Biochemist: How does a small protein grip exposed strand edges, where backbone groups need hydrogen bonds and the neighbouring side chains range from oily to charged? Our target is an HK97 gp10 family phage protein from Eubacteriales.

Its sequence is: MNTVFFDEITGQSLDRAEKLLAGIPDGARRAVNSALSRAAQHGLTVGMRIVSGEYAIGQKELKSRTKQINRVVRDNAGGYEVTFGYSGYVIPLLRFDTQIGSDGRIYARVLRSNVRKLIANAFVSRVKGQHTGVFVREGDARHPIHELFGPSAVAAFYAHEETVDKMDEEIRSTYEKRVEHEITRILNGWGGR

The starting minibinder, 63 residues long, is: MLWIRIFLFPLKGKLFLFIEFSDSEDSSFKDMSEEEKRELFKKAGFSEELIQAYIEFEKKFKK

Computed backbone of the complex, before any changes:
């Protein structure tokens, strides 16, 4: 599934960088590369914040279970390209808002907007390798059991259309602000004092 | 897996930022056929004028 955004950037920052930095070797390219790299990093941070705000899991815990993928900045013939992203597996239900009630039963929610719900036949257990999770028995027998999970950060990100819109806005805004800062930094550094 | 690709390109004295969100690394936007790209842009609500301008830009700098 692909979602695309395509729009003119306010302020025409590439043309401005090229004009202001014309006398400095690679000046415009350096400003743009730095600005795109910063915009990508901010986008990665914002994505984790948005998902943690919607799902009942803390941002630190979410990030610890989500691999952030390398950023790559490429001078594509006549343009610039940055690629980045997330990868990760489904997250144990225990890491969401999961409580043991006074009745000894398991109540959990995955979305912050939800009320905790009773999970029939569920229990907390530790398995080999010090992993603790929420498990269920298939029936009245002691086995088989299987662990319960909530969504990965990737699945959670795609579940909400507004998450993509918010990230797009943050990336664009960060790029525009950052390219102006990079122009100033390069001019000041090149000027020598 | 979530892939985010940012393309920044100049077109007719203006600067455009194209952002793609994709669930597969193998479905790179650059590897799409022209027809697939046009359909993607139409689905996203882009004008035919802008779509044609981007396709012409990409052909000019392909490689």

Structural biologist: Two binder strands pair with target strands, one along Tyr80 to Tyr86 and the other along Thr3 to Ile9. All structures and outcomes here are computed, not measured, and real binding may differ. Each trial is compared with the template, the best design so far.

Biochemist: What do P10K and L17A do together?

Structural biologist: The modelled interface improves, and both enter the template. Binder Pro10 only grazes target Gly78, whereas Lys10 rests against Leu14 and forms salt bridges with Asp15 and Glu18. Binder Ala17 keeps the backbone pairing with target Asp7 and trades packing against Arg172 for a backbone hydrogen bond. The new charge pairs plausibly help, but neither mutation is tested alone.

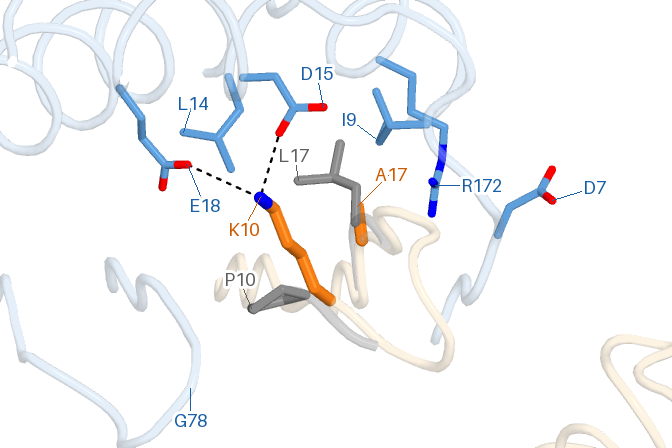
P10K and L17A, with old side chains gray, new ones orange, and target residues including Asp15, Glu18 and Arg172 blue. Throughout, dashed lines are the polar contacts of just the one model drawn; only those that persist from model to model count as bonds in the text.

Biochemist: And I19F with F46M?

Structural biologist: The modelled interface deteriorates sharply, leaving no reliable placement for the binder. In the template, its strand residue Ile19 meets target Ile171 and Arg172, and its loop residue Phe46 meets target Phe6. A ring at 19 might crowd the target helix, though either mutation could be responsible.

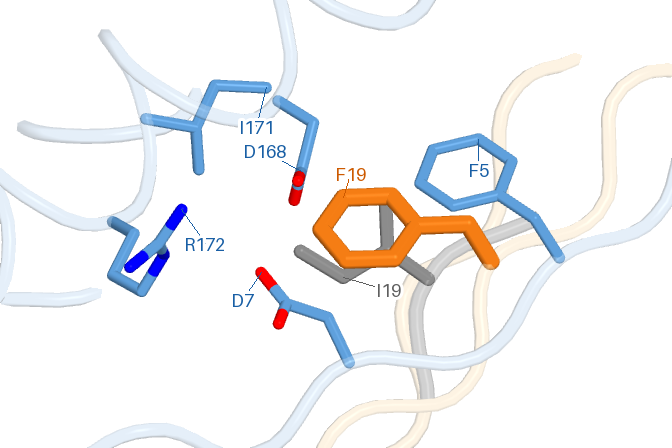
I19F near target Phe5, Ile171 and Arg172.

Biochemist: What about F21S?

Structural biologist: It is predicted to be very harmful. Binder Phe21, on the second strand, nestles among target Phe5, Val164, Met167, Asp168 and Ile171. With serine the docking becomes uncertain, probably because a small polar group cannot fill this largely hydrophobic pocket.

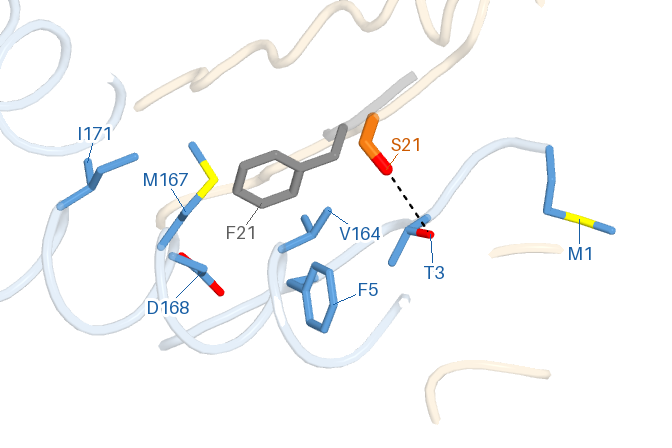
F21S among target Phe5, Val164, Met167 and Ile171.

Biochemist: How does A17Q fare?

Structural biologist: The modelled interface deteriorates greatly. Binder Ala17 lies against target Ile9, and glutamine yields no trustworthy complex. Since the starting leucine fits here, polarity seems a likelier problem than size alone.

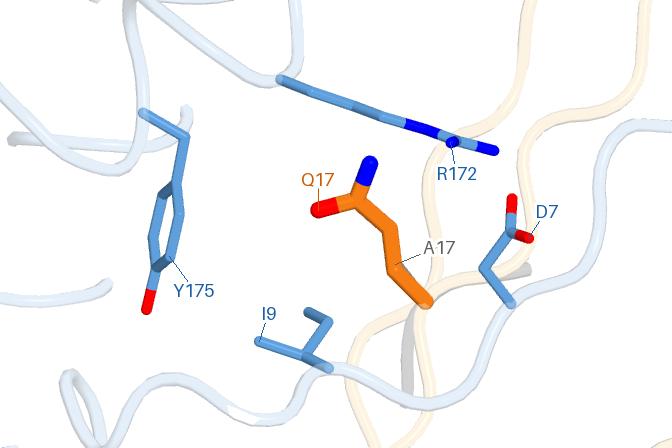
A17Q beside target Asp7, Ile9 and Arg172.

Biochemist: And A17I with E20N?

Structural biologist: The pair is predicted to be harmless, with no real gain, so the template stays. Binder Ile17 touches target Asp7, Ile9 and Arg172, suggesting room for a larger nonpolar group. Binder Asn20 keeps glutamate's hydrogen bond to target Asn2 and adds one to the Thr3 backbone, but loses packing against Asn2 and Val4.

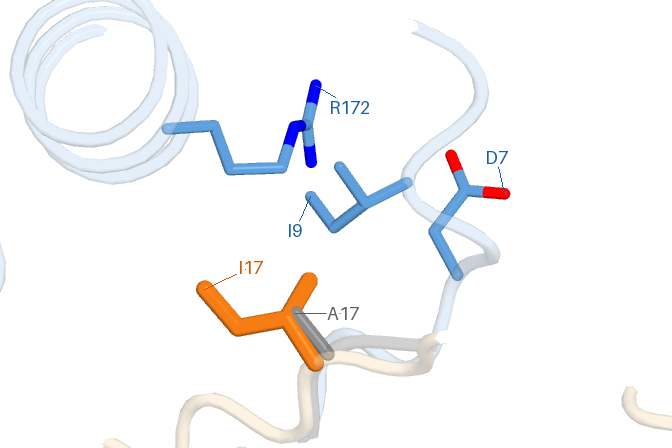
A17I with target Asp7, Ile9 and Arg172.

Biochemist: What happens with F9I?

Structural biologist: The modelled interface deteriorates. On the binder's first strand, both side chains touch target Phe6, so the contacts offer no clear explanation. Perhaps one aromatic ring fits better against another.

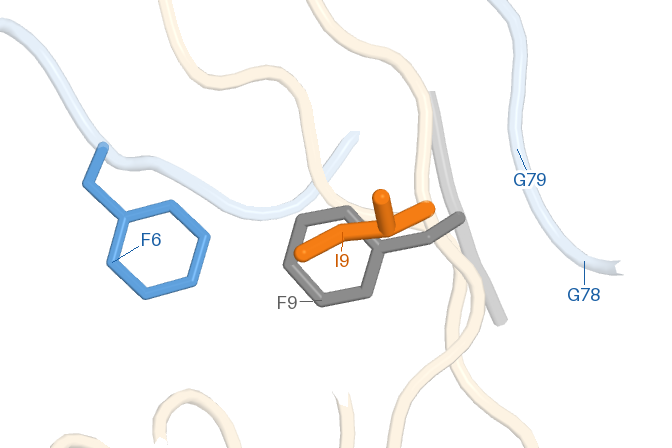
F9I near target Phe6, Gly78 and Gly79.

Biochemist: And F9Y together with S22I?

Structural biologist: That combination is predicted to be harmful. Binder Tyr9 loses target Phe6 and only brushes Gly78, while Ile22 preserves serine's backbone hydrogen bond to target Tyr158. The lost ring contact is a possible cause, but the mutations are not separated.

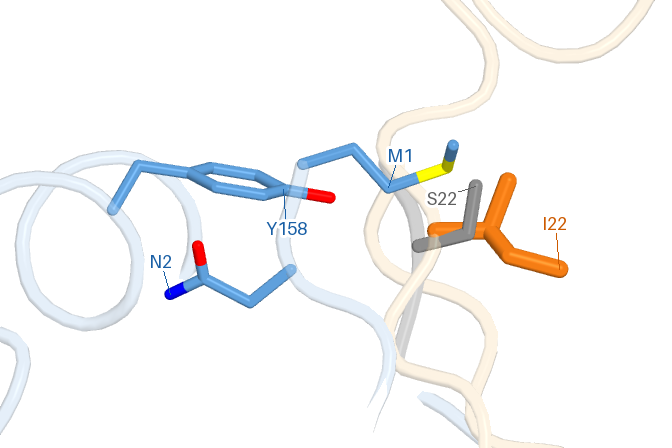
S22I beside target Met1, Asn2 and Tyr158.

Biochemist: What does L2K do?

Structural biologist: The modelled interface deteriorates severely, and the binder's position becomes unclear. Its first-strand Leu2 sits against target Val154, Phe157 and Tyr158. Lysine would bring a charge into that oily patch, which is probably costly.

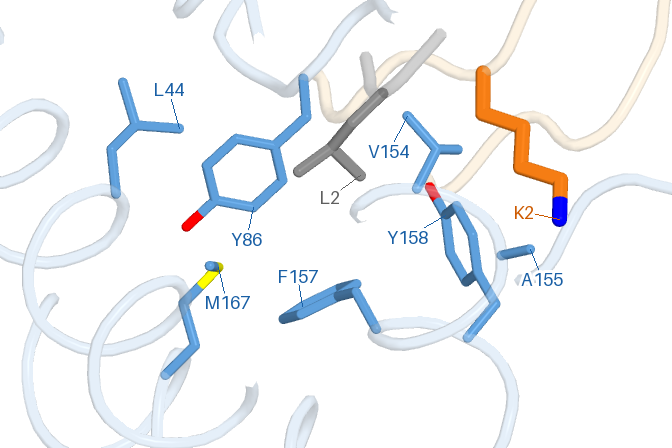
L2K among target Tyr86, Val154, Phe157 and Tyr158.

Biochemist: How about K14R with F46K?

Structural biologist: They are predicted to be helpful, and both are carried forward. Binder Lys14, on the second strand, merely touches target Glu8 in the template, whereas Arg14 makes a salt bridge. In the binder's loop, Lys46 retains phenylalanine's contact with target Phe6, adding a hydrogen bond to its backbone and a salt bridge with Asp7. Both appear suited to this acidic stretch, though their shares are unknown.

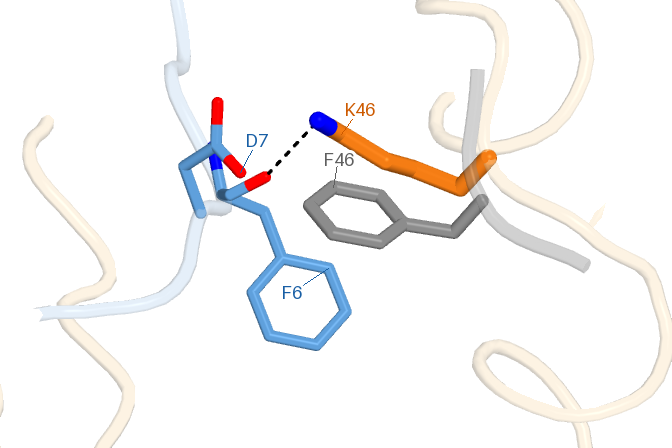
F46K beside target Phe6 and Asp7.

Biochemist: And F7M with S22I?

Structural biologist: The modelled interface deteriorates. Binder Phe7, on the first strand, spans target Asn76, Gly79, Tyr80 and Glu81, but methionine reaches only Glu81. Binder Ile22 again keeps the backbone bond to target Tyr158. Losing the broad ring may matter, although S22I is never tested alone.

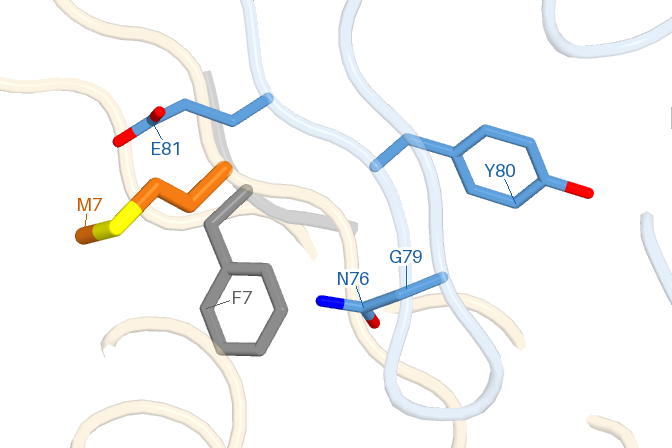
F7M near target Asn76, Gly79, Tyr80 and Glu81.

Biochemist: What comes of R5V?

Structural biologist: The prediction is that it is harmful. Binder Arg5 lies against target Thr83 on the neighbouring strand; valine keeps that contact and adds Glu81, so direct contacts do not explain the result. Removing a positive charge near that glutamate might contribute.

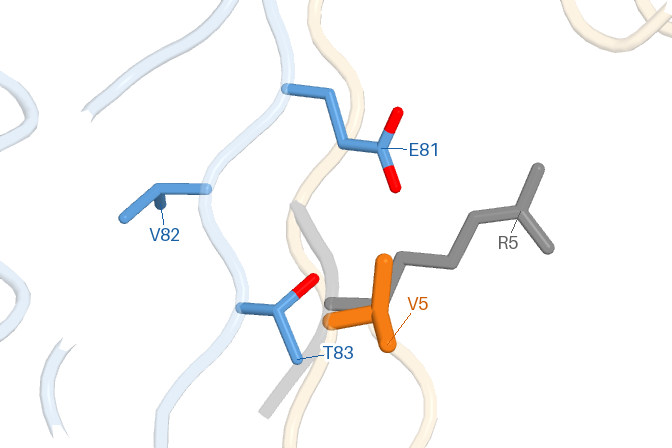
R5V with target Glu81, Val82 and Thr83.

Biochemist: And L11P with F61I?

Structural biologist: The modelled interface deteriorates drastically, with no dependable docking. In the template, binder Leu11 scarcely reaches target Phe6, while Phe61, on the binder's second helix, covers the target loop at Ala77 and Gly78. Proline could disrupt the first strand, or isoleucine could cover the loop poorly.

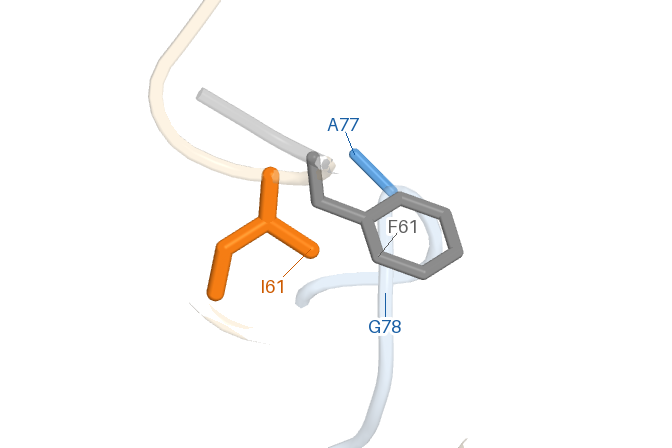
F61I near target Ala77 and Gly78.

Biochemist: What about E20Q and K46E?

Structural biologist: Together they are predicted to be harmful. Binder Gln20 keeps glutamate's contacts with target Asn2 and Val4. Binder Glu46 still touches target Phe6 but loses the hydrogen bond, and a like charge now faces Asp7 in place of the salt bridge. Repulsion is a reasonable suspect, without clearing E20Q.

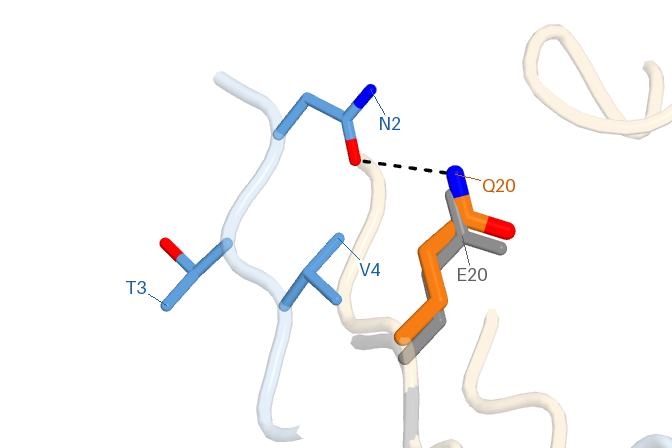
E20Q beside target Asn2, Thr3 and Val4.

Biochemist: And E20R alone?

Structural biologist: The modelled interface deteriorates steeply. Like glutamate, binder Arg20 hydrogen-bonds to target Asn2 and touches Val4. Some first-strand contacts shift, but nothing clearly accounts for so large an effect.

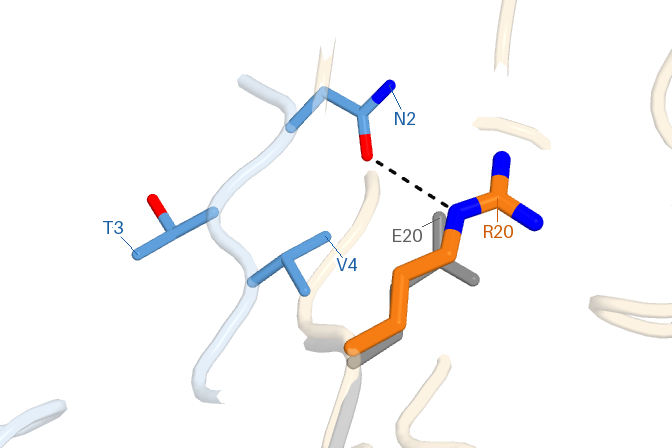
E20R beside target Asn2, Thr3 and Val4.

Biochemist: How do L2Y and F41E fare?

Structural biologist: They are predicted to be highly harmful, and no credible complex emerges. Tyrosine may be too bulky for binder Leu2's place against target Val154, Phe157 and Tyr158. Meanwhile, glutamate puts a charge where Phe41, on the binder's first helix, meets target Phe6. Either could be at fault.

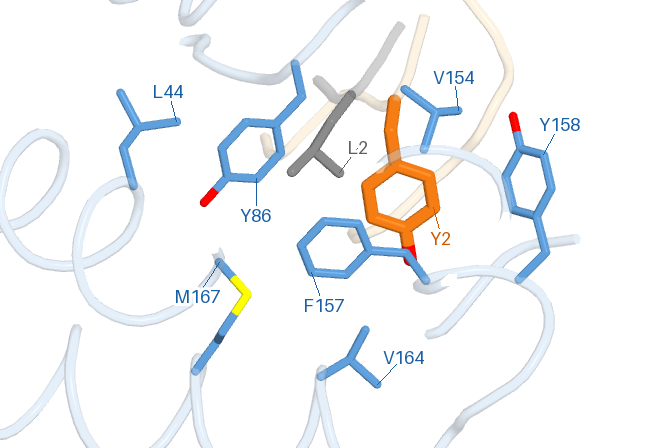
L2Y among target Tyr86, Val154, Phe157 and Tyr158.

Biochemist: What does F18L do?

Structural biologist: The modelled interface improves, so Leu18 joins the template. Both side chains contact target Val4 from the second strand, and elsewhere binder Phe7 picks up target Gly78. The smaller residue may settle more easily, but the contacts give no firm reason.

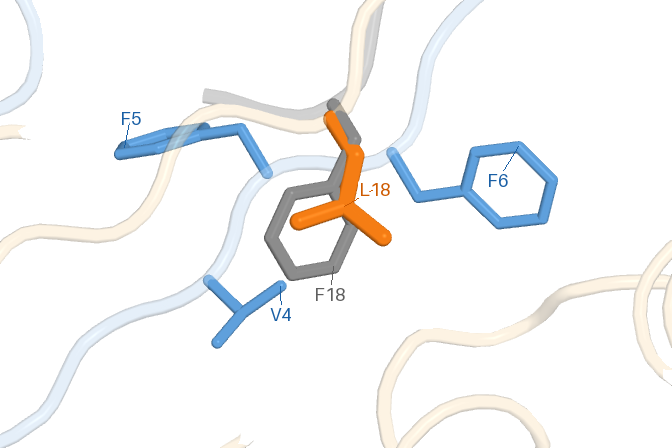
F18L near target Val4, Phe5 and Phe6.

Biochemist: And W3F?

Structural biologist: This mutation is predicted to be helpful and is kept. Binder Trp3, on the first strand, touches target Ile69, Arg71 and Thr83, whereas Phe3 lies over Gly85. The smaller ring may fit the space that glycine leaves on the sheet.

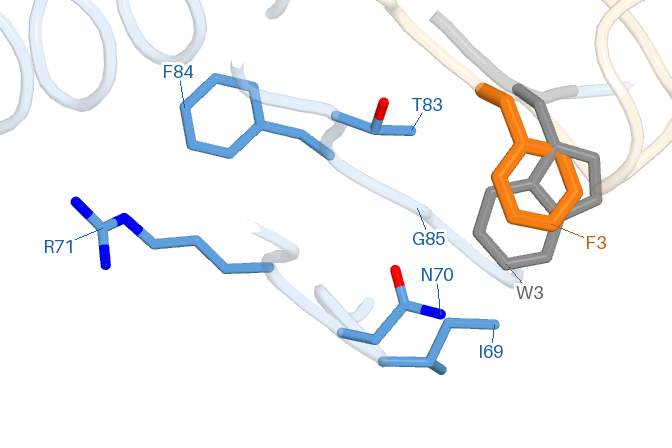
W3F with target Ile69, Arg71, Thr83 and Gly85.

Biochemist: What about L8D with L15I?

Structural biologist: The modelled interface deteriorates greatly. Binder Asp8 keeps the backbone pairing with target Tyr80 but loses leucine's packing against Leu36 and Tyr175. Binder Ile15 preserves leucine's contacts with target Ile9 and Leu14. A charge in a hydrophobic site seems the likelier cause, though it is not isolated.

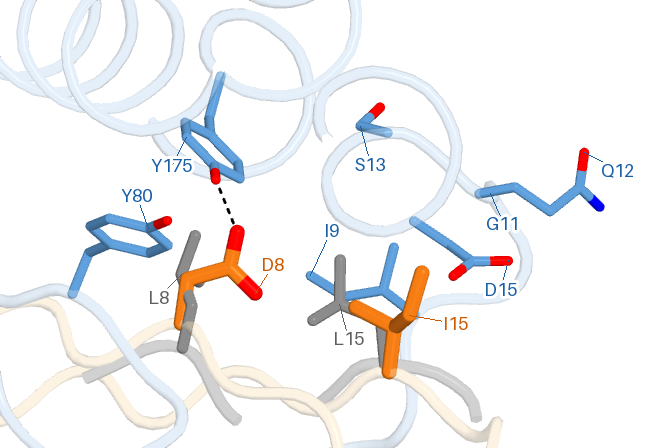
L8D and L15I with target Ile9, Tyr80 and Tyr175.

Biochemist: Which design comes out best overall?

Structural biologist: The one carrying W3F, P10K, K14R, L17A, F18L and F46K. Its interface is confidently predicted and far better than the starting model's.

Its sequence is: MLFIRIFLFKLKGRLFALIEFSDSEDSSFKDMSEEEKRELFKKAGKSEELIQAYIEFEKKFKK

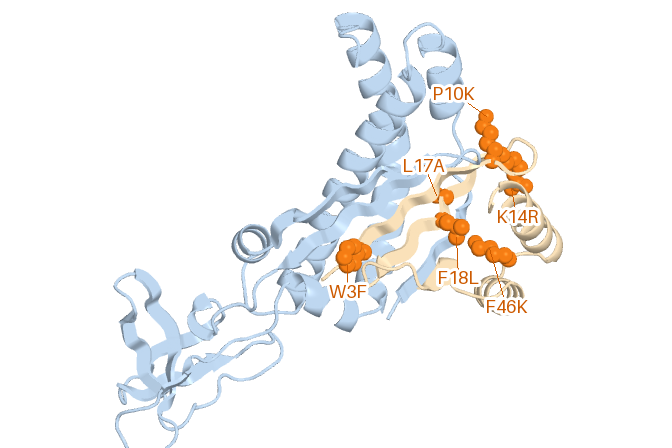
The final complex, with the target pale blue, the binder pale orange and side chains that differ from the start as orange spheres.

Biochemist: So what does this target want from a binder?

Structural biologist: The predictions favor two strands paired with the target's backbone and anchored by hydrophobic side chains: binder Leu2 against target Val154, Phe157 and Tyr158, binder Phe21 in the pocket around target Met167, and probably binder Leu8 and Ile19. They prefer phenylalanine at binder positions 3 and 9, and perhaps 7, along with leucine at 18 and a nonpolar residue at 17.

Around that core, the favored designs put positive charges at binder positions 10, 14 and 46, facing target Asp15 and Glu18, Glu8, and Asp7 respectively, although each change arrives in a pair. Binder Arg5 and Glu20 appear worth keeping, for unclear reasons. The predictions discourage polar or charged groups at the hydrophobic anchors, glutamine at 17, arginine at 20, and probably a negative charge beside target Asp7.